# Fitting an antibody Fv to a STAS domain

The surface covered by this antibody Fv consisted of a helical face and neighbouring loops on a STAS domain-containing protein from Nitrospirota, with hydrophobic side chains lying among charged and polar ones. All structures and changes in binding described here were computed, and none was checked by experiment.

Target sequence: MEETPITSMIPEASILRPLGDLTIFEAAQFHADLLALHQQEGPLHIDLREVTCMDSSCVQLMVAATRSGRVTVQGYSSRIRDKFEQIGFAQFLPTQES

Starting Fv: VH: QVQLQQSGPELVRPGVSVKISCKGSGYTFTKHLMHWVKQSHAESLEWIGVISPGLGETNYNQKFKDKATMTVDISSSTAYLELARLTSEDSAIYYCARKEAMINALGYWGQGTLVTVSS VL: DIVMTQTPKFLLVSAGDKVTITCKASQSVSIGLTWYQQKPGQSPKLLIYYASDRYTGVPDRFTGSGYGTDFTFTISTVQAEDLAVYFCQQGLSRPWTFGGGTKVEIK

Here is the predicted structure of the unmutated complex.
Amino acid sequence: MEETPITSMIPEASILRPLGDLTIFEAAQFHADLLALHQQEGPLHIDLREVTCMDSSCVQLMVAATRSGRVTVQGYSSRIRDKFEQIGFAQFLPTQES
Amino acid sequence: QVQLQQSGPELVRPGVSVKISCKGSGYTFTKHLMHWVKQSHAESLEWIGVISPGLGETNYNQKFKDKATMTVDISSSTAYLELARLTSEDSAIYYCARKEAMINALGYWGQGTLVTVSS
Amino acid sequence: DIVMTQTPKFLLVSAGDKVTITCKASQSVSIGLTWYQQKPGQSPKLLIYYASDRYTGVPDRFTGSGYGTDFTFTISTVQAEDLAVYFCQQGLSRPWTFGGGTKVEIK
């Protein structure tokens, strides 16, 4: 066979992977990165696996980012989920199927 | 094309201050964080801190908090590093470096500014 | 501060050799490990971020691996233009910190 058929491909996912703390001190960077994420084509993901803590400012930025309907949030720890619950935003985290 | 152009070398006496400039071009200055890094010799890099040009917010390595002051001038797309009360231990090359979007890494660096403190 | 211990400090190699550099963090930095190349008289250049991801335009001979505290940088077939000092850097936690560097020379 001279040429292999190309299987239909889903556009590669764009994944924002914040590292460490997401607090008021990181808010400007996080906001800029969220804007850059939304300029990408294809599925959009925020992977919080490497995030150690979030304060309310970065939680609110995350909530705002998910309102586009284009973003899947994944990898969050129970500590991060509990922070969202504590400040009243748990409904903005998708249920993780573990 | 993204460029970071730093001011020229400085030869100064102990006890004075110096202010280094870093002009960004080829990108939207306010949408990227600017970092500063000290290189004392070929194998010694130290992070000084980061400034948000859009918010004016700074975060310093505690080691440099009483030595360094980072500022920006948005109208000229220029970041500044001021070093106070210079000693011979401040002799080094100082770099500005831009954080890349969506990653915690420095993809564009200025050419460096040599500061020499002589007695 | 997270201390980044980089070994070896110096390598003298022949063109075509494999170069391996290690970087050890004093506490976990997860995937937050970056590798830079600094050629003589030049500014640092980003090669690898997030432990293993190659930056745009970086040749395939440069690879990185690791997670947590133990990281490895490899040049699979070293070329004359790879003469440089190589640095690791953690970007997980403030202050960001660098390894002590590895000078690679080609004989």

Binder residues carry the prefix H: (heavy chain) or L: (light chain), and target residues carry none. Numbering runs sequentially along each chain and follows no antibody scheme. Each variant was made from, and compared with, the best design so far, called the parent.

## 1. H:Ser52Trp/H:Glu57His/L:Ile31Val

In CDR-H2, H:Ser52 grazed Ala28, and H:Glu57 lightly touched Ile24 and Phe25. L:Ile31, in CDR-L1, packed against Arg17.

Predicted binding was greatly reduced, and the starting design remained the parent. The variant could not be placed reliably on the target. Tryptophan may have been too bulky for a serine's place, but the three effects could not be separated.

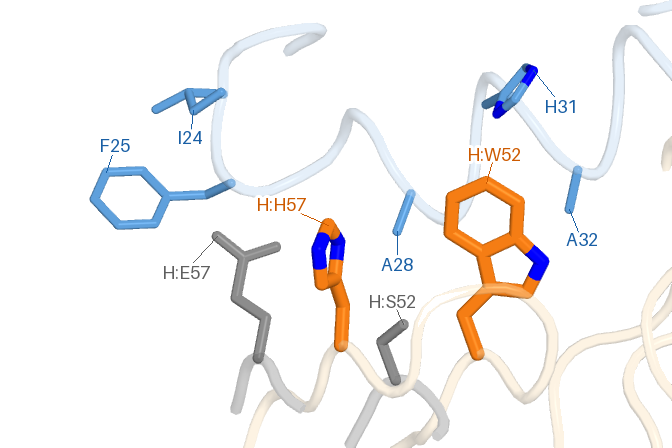
H:Ser52Trp and H:Glu57His near Ile24, Phe25 and Ala28, with old side chains in gray, new ones in orange and target residues in blue. Throughout, dashed lines are the polar contacts of just the one model drawn; the discussion ignores those that don't recur across predictions.

## 2. H:Met102Tyr

H:Met102, in CDR-H3, lay against Leu16, Asp33, Ala36 and Leu37 and made a backbone hydrogen bond with Asp33.

The variant ranked far worse and was discarded. No dependable model of the complex emerged. A broad, rigid ring probably could not follow the path that flexible methionine took between these residues.

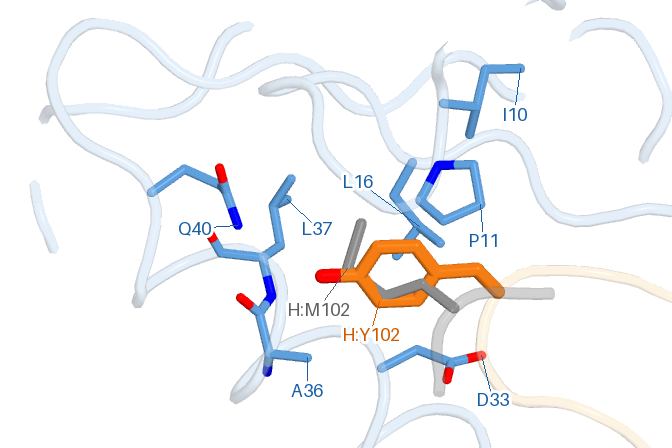
H:Met102Tyr among Leu16, Asp33, Ala36 and Leu37.

## 3. L:Arg94Ala

L:Arg94, in CDR-L3, packed against Glu26 and formed a salt bridge with it.

The mutation was predicted to strengthen binding, and the variant became the parent. Alanine made no lasting contact. Elsewhere, L:Tyr67 gained packing against Glu50, while H:Met102 lost its packing with Asp33, as did H:Asn104 with Leu19. These changes did not clearly explain the gain, although the salt bridge was apparently dispensable in this setting.

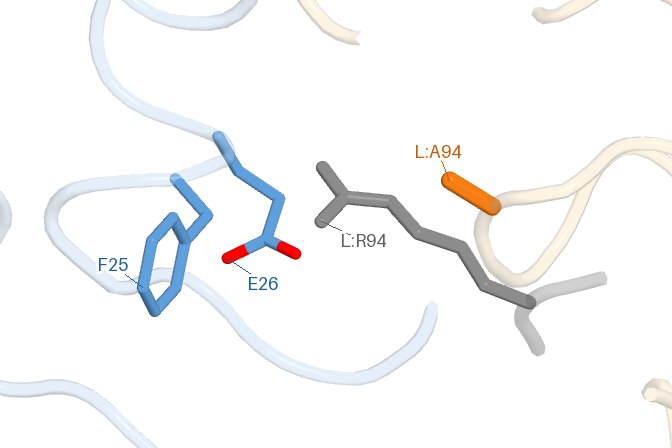
L:Arg94Ala beside Phe25 and Glu26.

## 4. H:Lys99Arg

H:Lys99, in CDR-H3, rested on Gln29 and paired its charge with Asp33.

Computed binding went up, and the mutation was carried forward. Arginine kept both interactions, though H:Asn104 lost a hydrogen bond to Gln29. The flat guanidinium group, with its extra hydrogen-bond donors, may have engaged the carboxylate better than lysine's amine did.

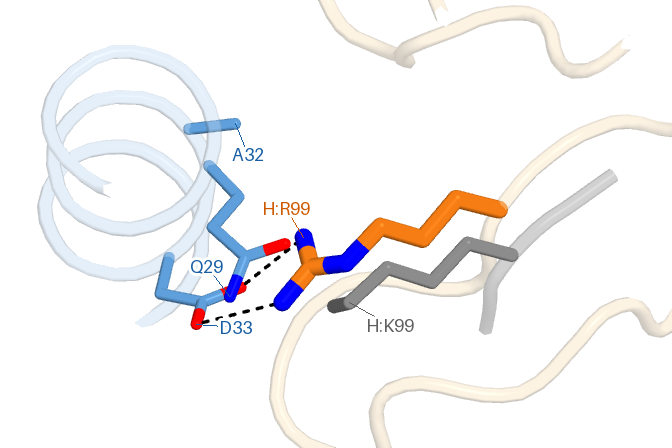
H:Lys99Arg with Gln29, Ala32 and Asp33.

## 5. L:Asp53Asn

L:Asp53, in CDR-L2, had formed a salt bridge with Arg17 in the starting design but only brushed it in the current parent.

Predicted affinity was much lower, so aspartate stayed. The position of the variant on the target was uncertain. Asparagine has nearly the same shape, which suggested that the charge mattered, but so faint a contact could not account for so large a loss.

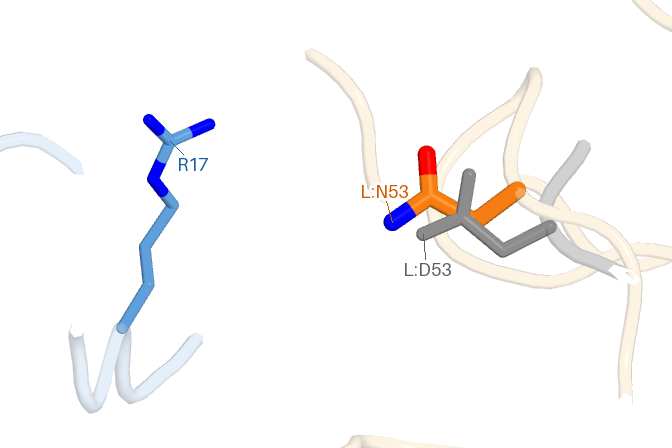
L:Asp53Asn near Arg17.

## 6. H:Leu55Ala/H:Ala101Ser/H:Asn104Tyr

H:Leu55, in CDR-H2, packed against Ala28. In CDR-H3, H:Ala101 skimmed Ala32, Asp33 and Ala36, and H:Asn104 just reached Gln29.

This combination ranked worse and was dropped. H:Tyr104 packed against Pro18 and Leu19 and hydrogen-bonded to the Leu19 backbone, and H:Arg99 gained a hydrogen bond to Gln29. However, H:Ser101 remained marginal and H:Ala55 had no steady contact. Losing the leucine's hydrophobic packing may have outweighed the additions, though no mutation was tested alone.

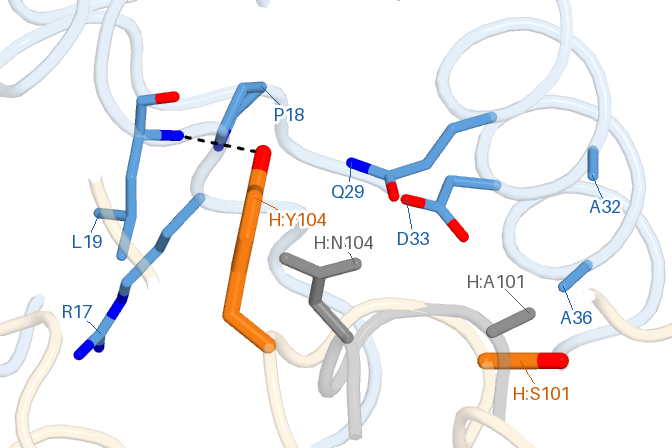
H:Asn104Tyr and H:Ala101Ser with Pro18, Leu19, Gln29, Asp33 and Ala36.

## 7. H:Met102Arg

In this parent, H:Met102 contacted Leu16, Ala36 and Leu37 and retained its backbone hydrogen bond with Asp33.

Computed binding fell sharply, and the parent was kept. The variant had no well-defined binding mode. Charge is costly to bury beside leucines, and in this background the arginine may not have reached polar partners to compensate.

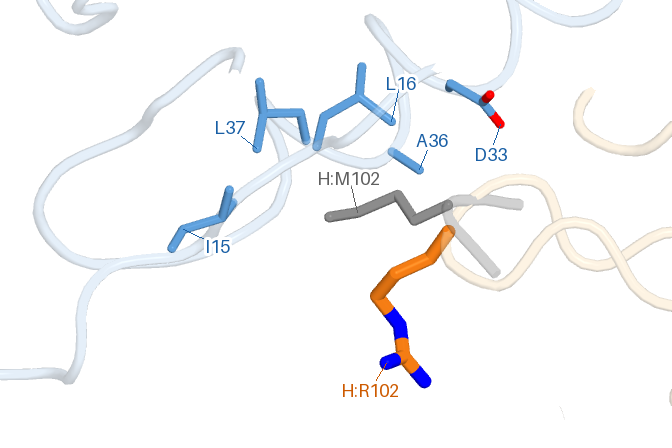
H:Met102Arg superimposed on the parent's pose, near Ile15, Leu16, Asp33, Ala36 and Leu37.

## 8. H:Gly54Pro/H:Met102Phe/L:Ser52Lys

Neither H:Gly54 in CDR-H2 nor L:Ser52 in CDR-L2 touched the target consistently. H:Met102 still sat against Leu16, Ala36 and Leu37.

Together, the mutations were predicted to weaken binding severely, and none was retained. The complex could not be modelled with confidence. The result resembled that of H:Met102Tyr and was consistent with a poor fit for rings, although proline could also have distorted CDR-H2.

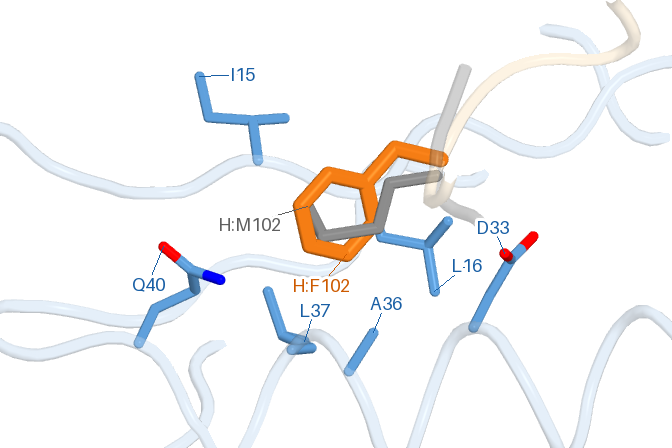
H:Met102Phe among Leu16, Asp33, Ala36 and Leu37.

## 9. L:Leu92Gly

L:Leu92, in CDR-L3, covered Leu19 and Gly20 in a target loop.

Predicted binding was reduced, and leucine was kept. Glycine only grazed Leu19, Gly20 and Asp21, while L:Ser30 gained packing against Glu50. Removing the side chain probably exposed hydrophobic surface on Leu19 and may also have loosened the binder's loop.

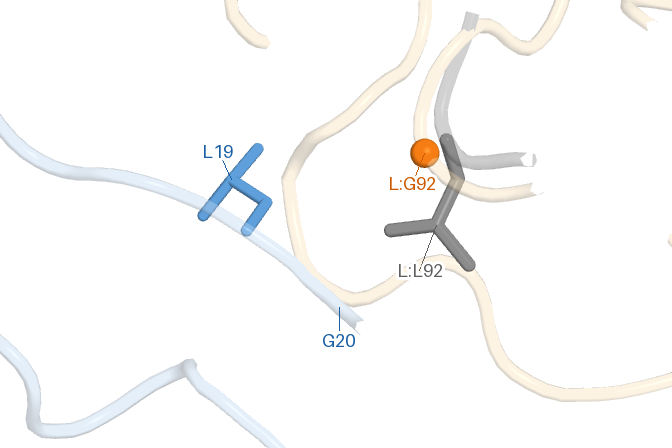
L:Leu92Gly opposite Leu19 and Gly20.

## 10. H:Lys31Met

H:Lys31, in CDR-H1, made only glancing contact with Ala32 and Gln39.

Computed binding went down, leaving the parent unchanged. Methionine packed against Leu35, but contacts of H:Met102 with Ala36 and of L:Tyr67 with Glu50 disappeared. The new hydrophobic contact at the edge seemed to come at the expense of the fit elsewhere.

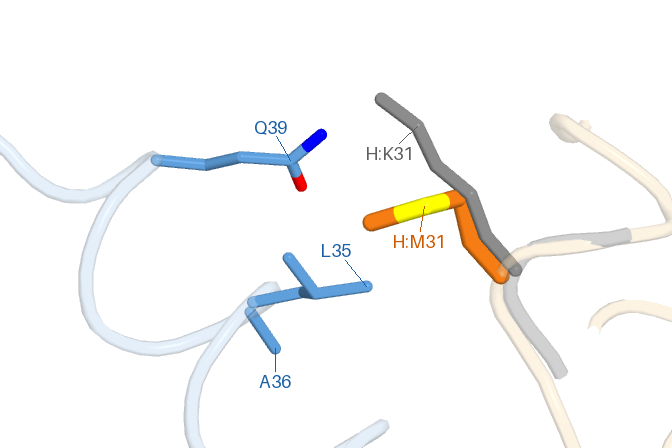
H:Lys31Met near Leu35, Ala36 and Gln39.

## 11. H:Ser52Asn/H:Glu57Ala/L:Ala94Arg

H:Ser52 and H:Glu57 each lightly touched Ala28, and L:Ala94 had no stable contact. The light-chain mutation restored the starting residue.

Predicted affinity was higher, and all three mutations passed into the new parent. The Fv shifted on the target. H:Asn52, H:Ala57, L:Arg94 and H:Leu33 now all packed around Phe25. H:Asn52 also hydrogen-bonded to the Phe25 backbone, L:Arg94 again formed a salt bridge with Glu26, and H:Lys31 and H:Leu33 gained backbone hydrogen bonds with Gln29. Some contacts were lost, including that of H:Leu55 with Ala28.

Enclosing the aromatic ring was the likely benefit, though no single mutation could be credited. Since removing L:Arg94 had helped earlier, its value may have depended on the pose.

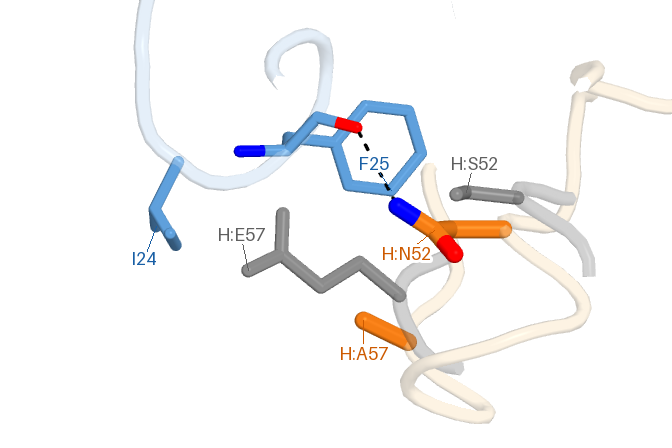
H:Ser52Asn and H:Glu57Ala beside Ile24 and Phe25, with the old binder superimposed on the new pose.

## 12. H:Arg99Ala/L:Ser30Asn

H:Arg99 packed against and hydrogen-bonded to Gln29, besides forming its salt bridge with Asp33. L:Ser30, in CDR-L1, hydrogen-bonded to Glu50.

The pair ranked far worse and was set aside. L:Asn30 preserved the bond to Glu50, but H:Ala99 lost hold of the target. The Fv moved, gaining contacts with Leu19 and Glu50 while H:Met102 came away from Ala36 and Leu37. Loss of the arginine was the more plausible cause, as it probably anchored CDR-H3 to the helix.

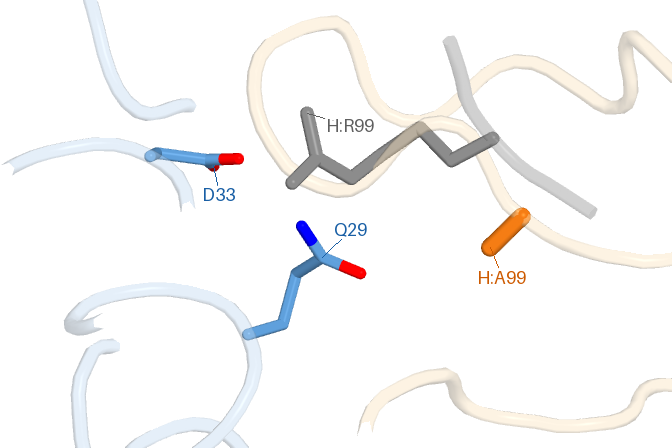
H:Arg99Ala opposite Gln29 and Asp33.

## 13. H:Arg99Asn/H:Met102Ala/L:Arg94Trp

H:Arg99 held Gln29 and Asp33, and H:Met102 lay against Leu16, Asp33, Ala36 and Leu37. L:Arg94 contacted Phe25 and Glu26.

Predicted binding dropped steeply, and the parent stood. No trustworthy pose was found. The mutations removed the positive partners of both Asp33 and Glu26 and most of the side chain at H:102, and any of these losses could have contributed.

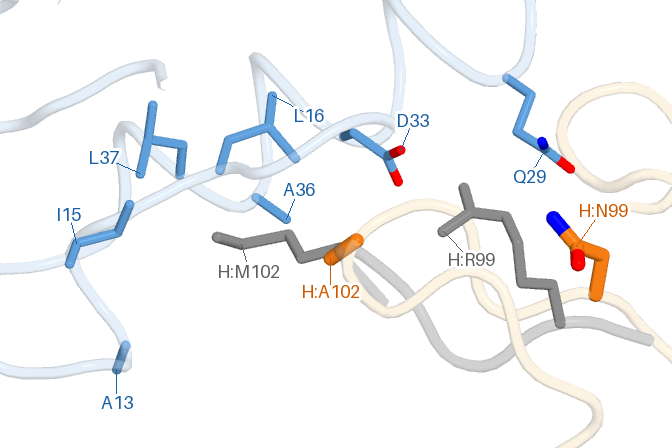
H:Met102Ala and H:Arg99Asn superimposed on the parent's pose, near Leu16, Gln29, Asp33, Ala36 and Leu37.

## 14. H:Lys31Ser/H:Met102Arg

H:Lys31 shared a backbone-to-backbone hydrogen bond with Gln29. H:Met102 occupied its site among Leu16, Asp33, Ala36 and Leu37.

Predicted binding was improved, and this variant became the parent. H:Ser31 only brushed the helix. H:Arg102 kept the packing against Leu16 and Leu37 and the backbone bond with Asp33. It also reached Glu12 and Ala13, forming a salt bridge with Glu12 and hydrogen bonds to the backbone of Glu12, Ala13 and Ile15. The framework residue L:Tyr49 gained a hydrogen bond to Glu12, while H:Arg99 lost its own to Gln29.

Arginine's hydrocarbon stem apparently stood in for methionine while its charged tip found polar partners. The same mutation had ranked far worse in variant 7, so the shifted pose, the intervening mutations or H:Lys31Ser probably made this arrangement possible.

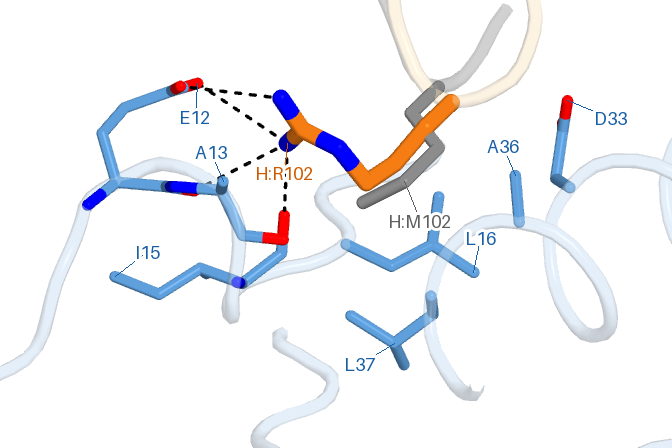
H:Met102Arg with Glu12, Ala13, Ile15, Leu16, Asp33 and Leu37.

## 15. L:Asp53Asn/L:Gly91Met

L:Asp53 now packed against Glu12, bringing like charges close together. L:Gly91, in CDR-L3, barely reached Leu19.

Computed binding went down markedly, and neither mutation was adopted. The variant could not be positioned with any certainty. Asparagine should have eased the repulsion, so the contacts did not explain the loss. Methionine may have crowded the glycine's site, but L:Asp53Asn had also ranked far worse alone in variant 5.

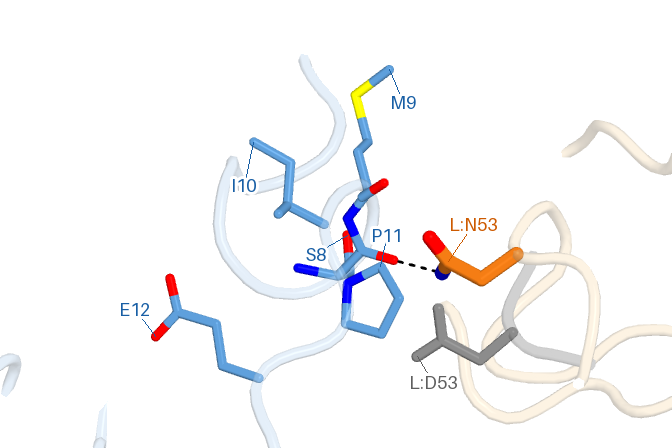
L:Asp53Asn near Pro11 and Glu12.

## What this target wants from a binder

Variant 14 was the best design. It ranked far better than the start and had a confidently predicted interface. It carried H:Lys31Ser/H:Ser52Asn/H:Glu57Ala/H:Lys99Arg/H:Met102Arg, with the light chain back at its starting sequence.

Final Fv: VH: QVQLQQSGPELVRPGVSVKISCKGSGYTFTSHLMHWVKQSHAESLEWIGVINPGLGATNYNQKFKDKATMTVDISSSTAYLELARLTSEDSAIYYCARREARINALGYWGQGTLVTVSS VL: DIVMTQTPKFLLVSAGDKVTITCKASQSVSIGLTWYQQKPGQSPKLLIYYASDRYTGVPDRFTGSGYGTDFTFTISTVQAEDLAVYFCQQGLSRPWTFGGGTKVEIK

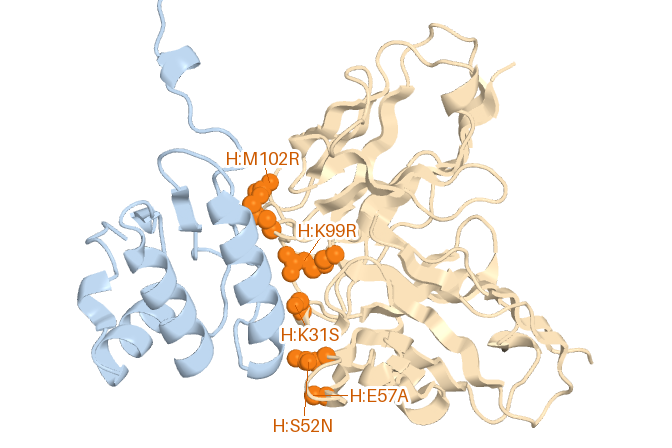
The final complex, with the target in pale blue, the binder in pale orange and side chains that differ from the start as orange spheres.

The predictions favored an interface anchored by CDR-H3. Position H:99 needed a long, positive side chain against Gln29 and Asp33, preferably arginine. Position H:102 suited a long, flexible one across Leu16 and Leu37, with arginine favored only where its tip reached Glu12 and the nearby backbone.

Around Phe25, the models favored compact residues at H:52 and H:57, together with H:Leu33, H:Val50 and L:Arg94, which also paired with Glu26. On the loops, they favored hydrophobic cover for Leu19 from L:Leu92, supported by L:Tyr50 against Arg17 and Leu19 and by a hydrogen bond from L:Ser30 to Glu50.

The predictions argued against rings at H:102, shortening H:99 or L:92, methionine at H:31, and asparagine in place of L:Asp53. A new contact did not by itself improve predicted binding, and the same side chain could fare differently as its surroundings changed.